# Design review: a minibinder against an Abyssibacter guanylate cyclase domain-containing protein

The target is a guanylate cyclase domain-containing protein from Abyssibacter.

Target sequence: MEICEGTVFFVDMRNFTLLCSRMAGNSDEDRVGPSGQTQYEERLSFLVSEMTELYATWRTIIRVHVDAGHIDRYLFQVLGDGVMIAVDGPRHAQVAFSAAQDMAAKVHQRLREFSNPRIESLGIRRRADWLDFGIGICSGQFAYVKVPDGGQEDGDRYTILGTAANYASRVEEANKDHFDTRITIAQPTVDLLCADVGLDPTAYRAIEDHFGLRYLWKHRMQGVKAIGLYIYPVTTA

Starting minibinder: MSFIELVKALDFYLDLSNDDIDDDDIIDAIQSLAKKIFKRLKYSKKQDKKLYKSFLKIIKKYGGGNPTMDSIVGIFEESDSN

The predicted pose of the binder on its target:
């Protein structure tokens, strides 16, 4: 076990409950079609394929950013309808923030360009209701923990435990449940971003001018102390 | 429970927190009031653009200059350009 200072962020899908309910469909969809699958099985296969491609895209994005940031170690962990990403090392807050911005811009652009009759067959009329996502970010301490019975390609499976992961999960929940903004970031991460460039972390206008971050308020999350929250609006150049 | 009253109440509690008061009741009040303002803005933006625009003007008039209030306005005005 090694205790690190790092940054954790969660990328979580919007509308997953809606998608799951659409997959359940009608009772008439038990009939096996020409493919050898029921309508439910065809819908599920399509959703799984699209989610798999999305996860691969997110994994590629984080790899590019950690490589550019000369970070030797990071975690990418799929959690069903989302992923948890952890980085430690030099300027880990900036690497995480840059990766999150890239994820929001590139994956959203890919989804915007998407045209597929199968999505329409699910009753989804707006592209924003299809595999959209939100991001919550927090920095602090965590430990890499080796998972028993790990036997994957990378040798062993790891997860993380610590306050950074707990806060980042809660920051993403706050985003999803209340604000529905693209990226929400906690004060500890903003403090580190400021330190990296010599900005006063209380100078909220300078933070907005430099990082595009808008201060909200101190937010109480279940089971943790209230912390300041910022958002990064997804804007065009 | 008018929108003006929500904005004035939020402004009042934001001023209290600026006096270095980490009181849980003040934090909870800010969070509750801000959520209500957010909800009213989201609903009016979808349902009644005239009302929505008047709500933004109210925030600017009674809460302008406060970082939290400016951020709320900015979030909604940037999403208008999407």
């Amino acid at each position: 076990m090694e205790i690190c200072e790092g940054t954790v962020f969660f990328v979580d899908m919007r509308n997953f409950t809606l998608l799951c309910s659409r997959m359940a469909g009608n009772s008439d969809e038990d009939r096996v079609g020409p493919s050898g699958q029921t309508q439910y099985e065809e819908r599920l296969s399509f959703l799984v394929s699209e989610m798999t491609e999305l996860y691969a895209t997110w994994r590629t994005i984080i790899r590019v950013h950690v490589d550019a940031g000369h970070i030797d170690r990071y975690l990418f962990q799929v959690l069903g309808d989302g992923v948890m990403i952890a980085v430690d090392g030099p300027r880990h807050a900036q690497v995480a923030f840059s990766a999150a911005q890239d994820m929001a811009a590139k994956v959203h652009q890919r989804l915007r360009e998407f045209s597929n009759p199968r999505i329409e067959s699910l009753g989804i009329r707006r592209r924003a209701d299809w595999l959209d996502f939100g991001i919550g970010i927090c920095s602090g301490q965590f430990a890499y923990v080796k998972v028993p019975d790990g036997g994957q390609e990378d040798g062993d499976r790891y997860t993380i435990l610590g306050t950074a992961a707990n806060y980042a999960s809660r920051v993403e929940e706050a985003n999803k449940d209340h604000f529905d903004t693209r990226i929400t970031i906690a004060q500890p991460t903003v403090d580190l971003l400021c330190a990296d460039v010599g900005l006063d972390p209380t100078a909220y206008r300078a933070i907005e001018d430099h990082f595009g971050l808008r201060y909200l308020w101190k937010h109480r999350m279940q089971g943790v102390k209230a912390i300041g929250l910022y958002i990064y609006p997804v804007t065009t150049a | 429970m008018s929108f003006i009253e929500l904005v004035k109440a939020l402004d009042f509690y934001l001023d209290l927190s600026n006096d270095d008061i980490d009181d849980d009741d003040i934090i909870d009040a800010i969070q509750s009031l801000a959520k209500k303002i957010f909800k009213r803005l989201k609903y009016s933006k979808k349902q009644d653009k005239k009302l929505y625009k008047s709500f933004l003007k109210i925030i600017k008039k009674y809460g302008g200059g406060n970082p939290t209030m400016d951020s709320i306005v900015g979030i909604f005005e940037e999403s208008d350009s999407n």

All structures and binding effects described here come from computational prediction, and none has been measured.

## Round 1

Four binder substitutions come together: p.Gln31His, p.Pro67Met, p.Asp70Tyr and p.Gly74Gln. Gln31 hydrogen-bonds to target His219 and the Arg220 backbone, Pro67 rests against target Tyr204, and Asp70 and Gly74 graze target Arg214.

The set is predicted to weaken binding, so the starting sequence remains the working design. His31 bonds to target His178 instead, Met67 and Tyr70 reach target Arg205, and Gln74 meets target Arg214. These contacts may not repay the loss of Gln31's hydrogen bonds, though no substitution is isolated.

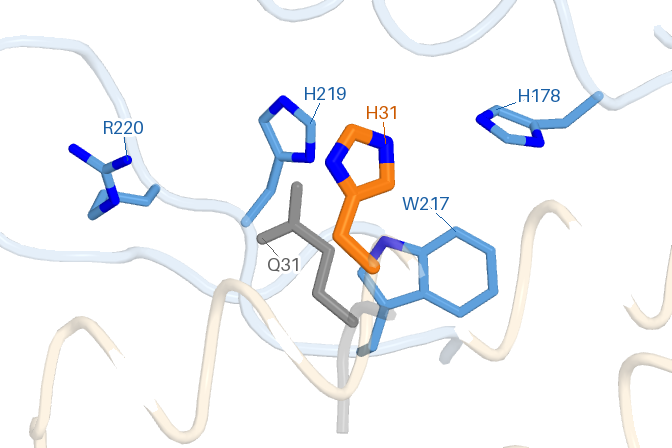
Binder p.Gln31His, with the old side chain gray, the new one orange, and target His178, His219 and Arg220 blue. The close-ups each come from a single predicted structure, whose polar contacts are dashed; only those that persist from model to model count as bonds in the text.

## Round 2

In binder helix 2, p.Ala34Lys replaces a small residue lying against target Trp217.

This is predicted to weaken binding sharply. No reliable complex emerges, perhaps because a long, positively charged side chain is hard to accommodate beside the indole ring.

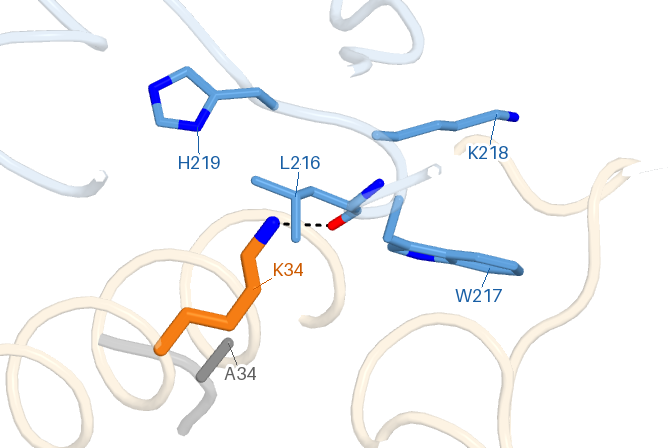
Binder p.Ala34Lys beside target Leu216, Trp217 and His219.

## Round 3

This round combines p.Asp22Thr, p.Ile27Thr, p.Pro67Phe and p.Ile72Val. Binder Asp22 forms a salt bridge with target Lys218, while the other three touch target Ala226, Tyr204 and Trp217, respectively.

Predicted binding is much weaker, and the binder cannot be placed with confidence. Removing a charge pair while reshaping three nonpolar contacts probably disturbs too much of the interface.

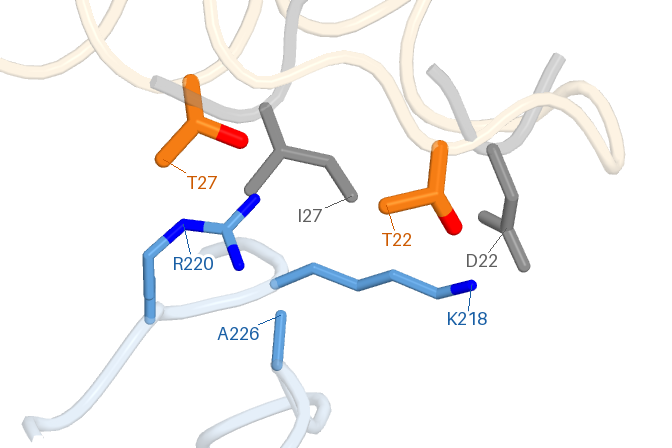
Binder p.Ile27Thr and p.Asp22Thr, overlaid on the earlier pose, near target Lys218, Arg220 and Ala226.

## Round 4

The substitutions are p.Asp28Glu, p.Thr68Ser, p.Ile72Leu and p.Glu78Leu. Binder Asp28 and Glu78 pair with target Arg220 and Arg214, respectively. Thr68 hydrogen-bonds to the target's Leu216 backbone and, like Ile72, touches target Trp217.

Together they are predicted to weaken binding. Both salt bridges disappear, and Ser68 keeps the hydrogen bond without threonine's packing, while Leu72 still meets the tryptophan. Glu28 has no steady partner despite its charge, suggesting that length matters there.

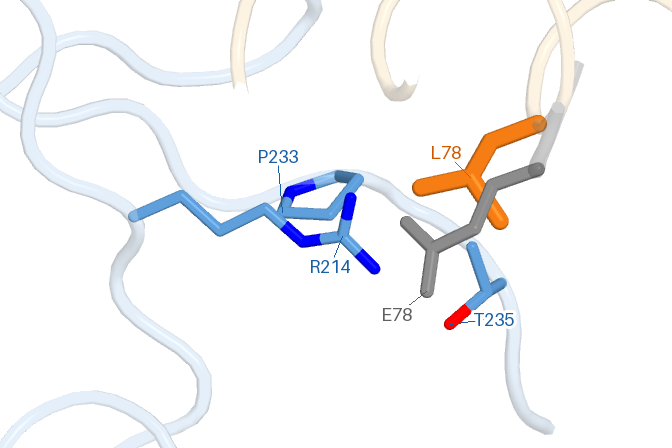
Binder p.Glu78Leu with target Arg214, Pro233 and Thr235.

## Round 5

Here p.Pro67Val alone alters the binder's helix 4 contact with target Tyr204.

A large loss of binding is predicted, with no dependable docking arrangement. Proline may set the local backbone geometry in a way that β-branched valine cannot. The more flexible methionine still allows a complex in round 1, so the ring is not essential for docking.

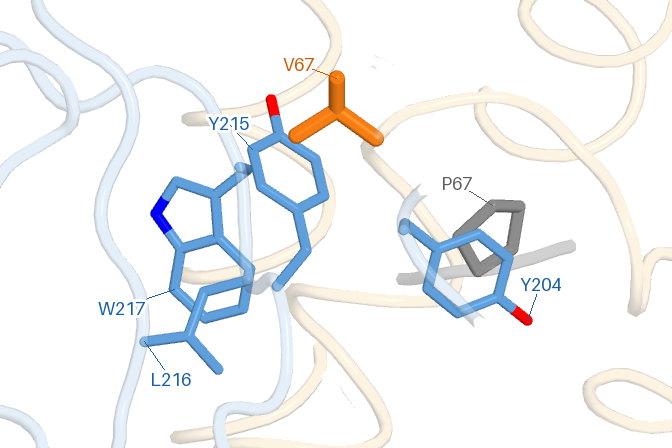
Binder p.Pro67Val, overlaid on the earlier pose, near target Tyr204 and Tyr215.

## Round 6

The binder receives p.Ile27Val, p.Asp28Asn, p.Ala34Arg and p.Pro67Lys. The original residues contact target Ala226, Arg220, Trp217 and Tyr204, in that order, with Asp28 making a salt bridge.

The combination is predicted to weaken binding greatly, and its placement is uncertain. A positive charge at position 34 and the loss of Pro67 echo rounds 2 and 5, and either might be enough.

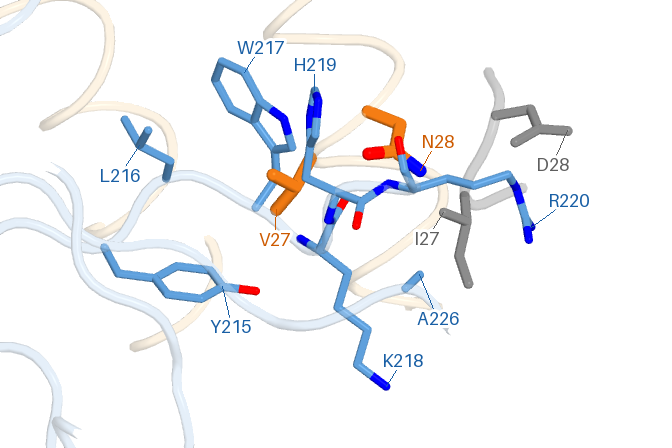
Binder p.Ile27Val and p.Asp28Asn, overlaid on the earlier pose, near target Lys218, Arg220 and Ala226.

## Round 7

The substitution p.Ile21Pro changes a binder loop residue that has no lasting contact with the target.

It is predicted to strengthen binding and enters the working design. The Pro21 backbone hydrogen-bonds to target Lys218, which binder Ile27 now touches too. Proline restricts backbone motion and may hold the loop in a shape that presents a carbonyl to the lysine.

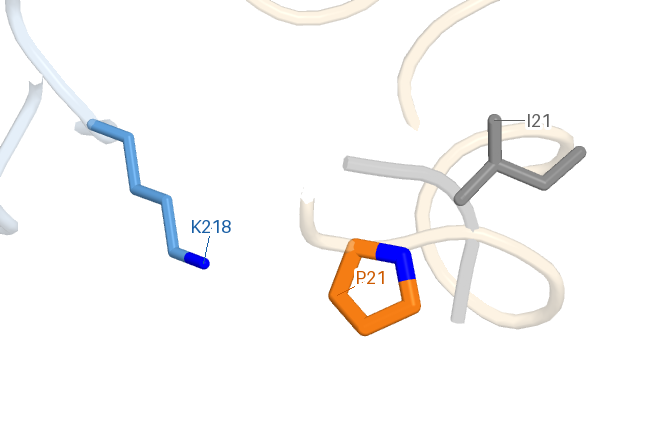
Binder p.Ile21Pro next to target Lys218.

## Round 8

This variant carries p.Asp23Asn, p.Ser44Leu, p.Thr68Val and p.Glu78Ala. Binder Asp23 and Ser44 have no steady target partners, Thr68 bonds to the target's Leu216 backbone, and Glu78 pairs with target Arg214.

Binding is predicted to weaken relative to the new working design. Val68 lies against target Tyr215 and Trp217 but has no hydroxyl for the hydrogen bond, and Ala78 cannot form the salt bridge. These are the likelier causes, since the other two positions remain out of contact.

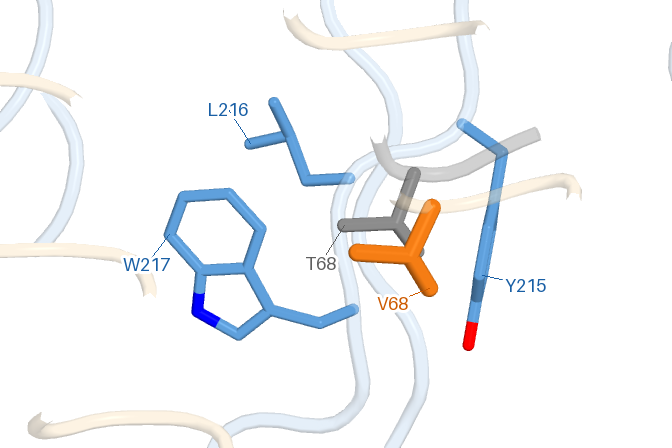
Binder p.Thr68Val with target Tyr215, Leu216 and Trp217.

## Round 9

Binder helix 2 takes p.Asp24Trp, p.Ile30Leu, p.Lys35His and p.Lys42Arg. Asp24 forms a salt bridge with target Arg220, and Ile30 touches target Trp217. Lys35 leans on target His178, which Lys42 only brushes.

The prediction is for far weaker binding, without a trustworthy model of the complex. Exchanging the arginine's acidic partner for a bulky ring is a plausible cause, but the other substitutions may contribute.

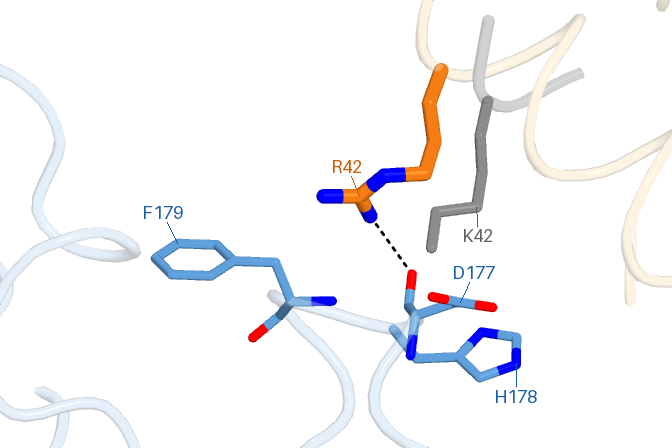
Binder p.Lys42Arg near target Asp177, His178 and Phe179.

## Round 10

Next come p.Ile27Asp, p.Ile30Met, p.Ile75Thr and p.Glu78Gln. Binder Ile27 touches target Lys218 and Ala226, Ile30 meets target Trp217, Ile75 meets target Ile231, and Glu78 pairs with target Arg214.

These are predicted to weaken binding severely. Thr75 and Gln78 hydrogen-bond to target Arg214, but Asp27 moves against target Arg220, which loses its bridge to binder Asp28. Target Lys218 also loses its bonds to binder Pro21 and Asp22. A charge at position 27 may disrupt this polar network.

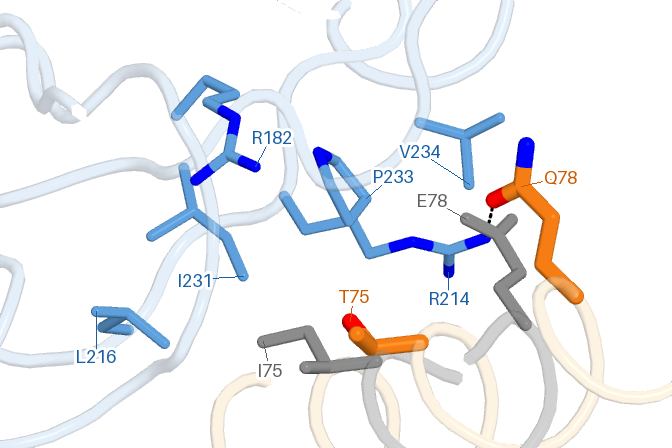
Binder p.Ile75Thr and p.Glu78Gln with target Arg214, Ile231 and Val234.

## Round 11

On its own, p.Thr68Val swaps a hydroxyl for a methyl where the binder hydrogen-bonds to the target's Leu216 backbone.

The swap is predicted to weaken binding. Val68 contacts target Tyr215 and Leu216, but the backbone bond is gone, as is the bond from binder Gln31 to target His219. In this setting, nonpolar contact apparently does not compensate for leaving the target backbone without its partner.

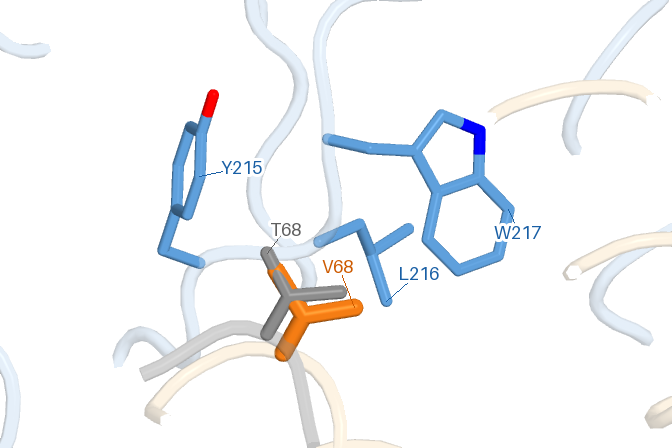
Binder p.Thr68Val beside the target strand from Tyr215 to Trp217.

## Round 12

With p.Ser79Ala, binder helix 4 changes at a position lacking any steady target contact.

Predicted binding is essentially unchanged, and the working design keeps serine. Ala79 also finds no partner. New contacts from binder Glu78 and Asn82 to target Pro233 and Thr235 seem to add little.

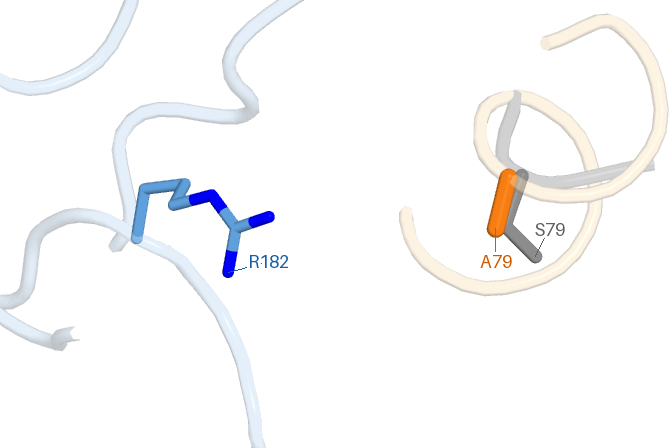
Binder p.Ser79Ala with target Arg182.

## Round 13

The substitution p.Ile27Phe puts an aromatic ring where binder Ile27 sits against target Lys218 and Ala226.

Weaker binding is predicted. Phe27 retains both contacts, but the salt bridge from binder Asp22 to target Lys218 is lost, possibly because the larger side chain displaces the lysine or the loop.

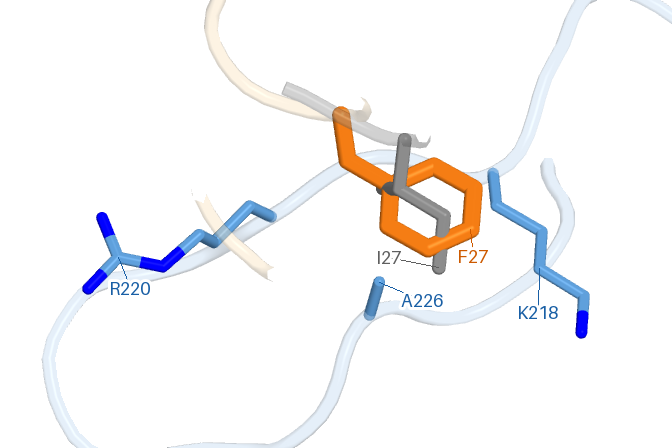
Binder p.Ile27Phe among target Lys218, Arg220 and Ala226.

## Round 14

Tested alone, p.Glu78Ala shortens the binder residue that forms a salt bridge with target Arg214.

Binding is predicted to stay about the same, and glutamate remains in the working design. Ala78 makes no lasting contact, so the bridge appears dispensable, perhaps because water competes for both charges. This also points to Val68 as the main liability in round 8.

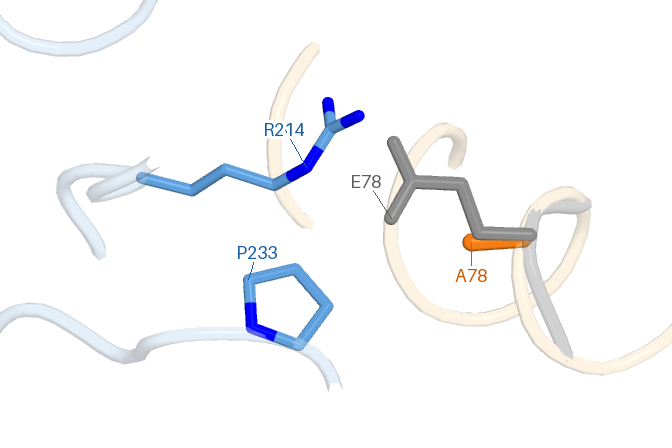
Binder p.Glu78Ala near target Arg214 and Pro233.

## Round 15

In binder helix 1, p.Ser17Gly removes a side chain that does not consistently reach the target.

The substitution has no clear effect on predicted binding and is not adopted here. Gly17 likewise stays out of contact, which probably explains the result.

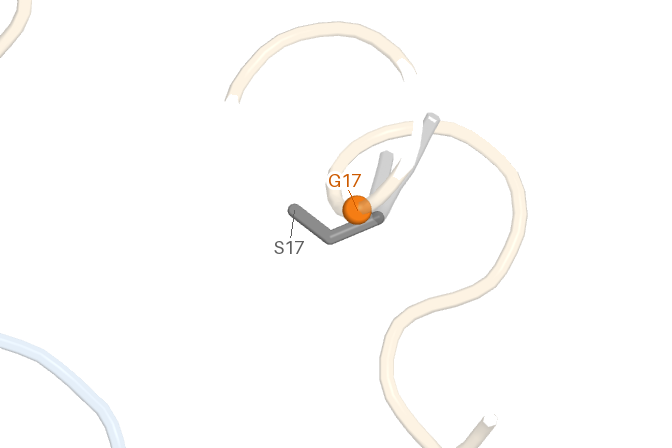
Binder p.Ser17Gly, with no target residue close enough to show.

## Round 16

This round joins p.Asp24Gln, p.Ser71Trp, p.Gly74Tyr and p.Glu78Trp. Binder Asp24 pairs with target Arg220, and Ser71 hydrogen-bonds to the target's Tyr215 backbone. Gly74 skims target Arg214, the salt-bridge partner of Glu78.

The set is predicted to weaken binding drastically, leaving no credible bound arrangement. Three large rings along helix 4 may crowd the target strand, on top of removing the serine hydroxyl and two acidic groups.

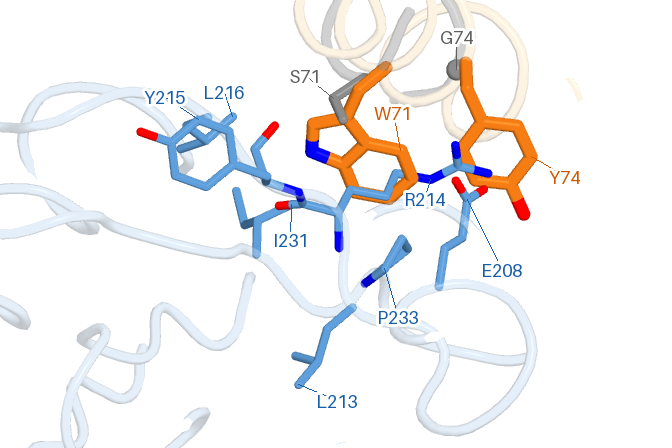
Binder p.Ser71Trp and p.Gly74Tyr, overlaid on the earlier pose, near target Arg214, Tyr215 and Leu216.

## Round 17

The changes are p.Lys35Glu, p.Phe38Leu, p.Asp70Lys and p.Glu78Asn. Binder Lys35 and Phe38 touch target His178 and Trp217, respectively. Asp70 lies just within reach of target Arg214, with which Glu78 pairs.

Predicted binding falls steeply. Glu35 and Leu38 keep the same partners, but the binder shifts, and its Gln31 loses a hydrogen bond to target His219 and packing with target Arg220. Two charge reversals and a smaller residue 38 could drive the shift; the contacts do not say which matters.

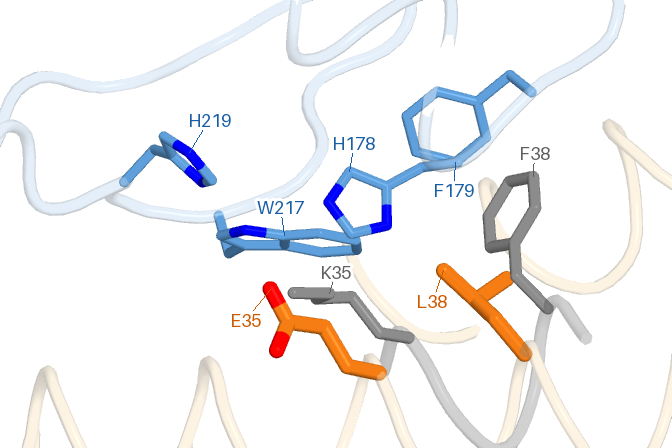
Binder p.Phe38Leu and p.Lys35Glu with target His178, Phe179 and Trp217.

## Round 18

The binder takes p.Ser17Gly, p.Ala34Gln, p.Phe38Trp and p.Thr68Val. Ser17 has no steady contact, Ala34 and Phe38 lie against target Trp217, and Thr68 bonds to the target's Leu216 backbone.

The combination is predicted to strengthen binding, and all four substitutions enter the working design. Trp38 spreads across target His178, Phe179, Leu216 and Ile231. Gln34 hydrogen-bonds to the target's Leu216 backbone, while Val68 covers target Tyr215 through Trp217. Target Trp217 gains binder Leu14, grazes Gly17 and loses Ile72, and binder Gln31 gives up its bond to target His219.

Alone, Gly17 is neutral and Val68 unfavorable, so the gain probably involves Gln34, Trp38 or their interplay with the others. Glutamine may make valine acceptable by giving the target backbone another polar partner, but no variant isolates this.

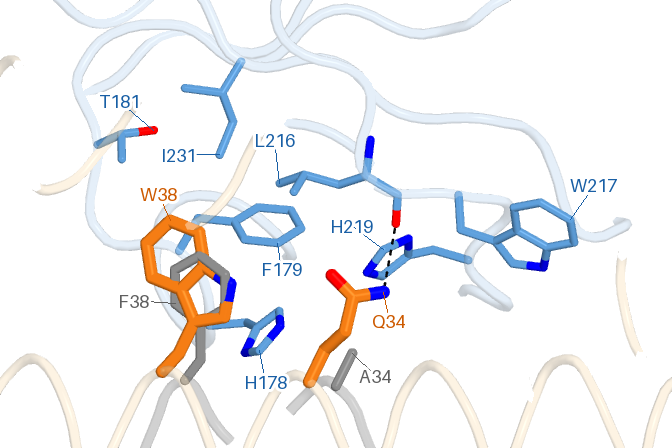
Binder p.Phe38Trp and p.Ala34Gln with target His178, Phe179, Leu216, Trp217 and Ile231.

## The resulting design

The best design is that of round 18, carrying p.Ser17Gly, p.Ile21Pro, p.Ala34Gln, p.Phe38Trp and p.Thr68Val. It is predicted to bind far more strongly than the starting minibinder, and its interface is modelled with confidence.

Final sequence: MSFIELVKALDFYLDLGNDDPDDDDIIDAIQSLQKKIWKRLKYSKKQDKKLYKSFLKIIKKYGGGNPVMDSIVGIFEESDSN

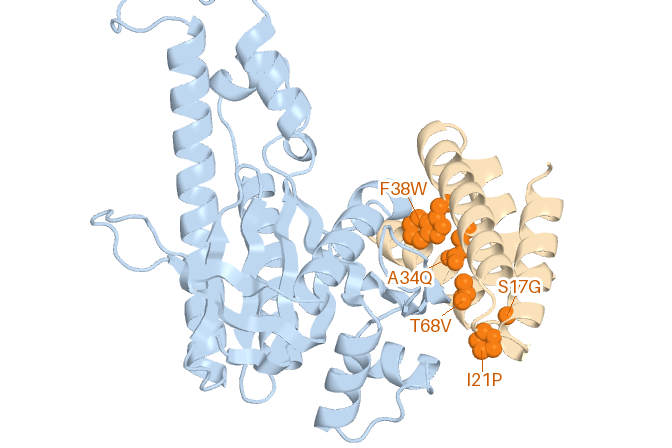
The final complex, with the target pale blue, the binder pale orange and side chains that differ from the start as orange spheres.

## What this target wants from a binder

The predictions favor nonpolar cover around target Leu216 and Trp217, supplied by binder Leu14, Ile30, Val68 and Ile75, with a large aromatic at position 38 reaching toward target Phe179 and Ile231. They also favor polar partners for the backbone of that strand: binder Ser71 for target Tyr215, and binder Thr68 or Gln34 for target Leu216. Valine at 68 appears in an improved design only when Gln34 is there too.

Target Lys218 and Arg220 are best met by binder aspartates at 22, 24 and 28, supported by Pro21 in the loop, Ile27 beside the lysine and Gln31 at the arginine's backbone. The evidence for the aspartates and Gln31 comes from contacts and combined substitutions, so it is less direct than that for Pro21 and Ile27. Binder Pro67 is the preferred residue against target Tyr204, whereas binder positions 17, 78 and 79 each tolerate a smaller one.

The predictions argue against a long positive side chain at binder position 34, valine at 67, phenylalanine at 27, and removing the hydrogen bond to target Leu216 without a replacement. Less certainly, they disfavor polar residues at 27 and a cluster of bulky rings at 71, 74 and 78.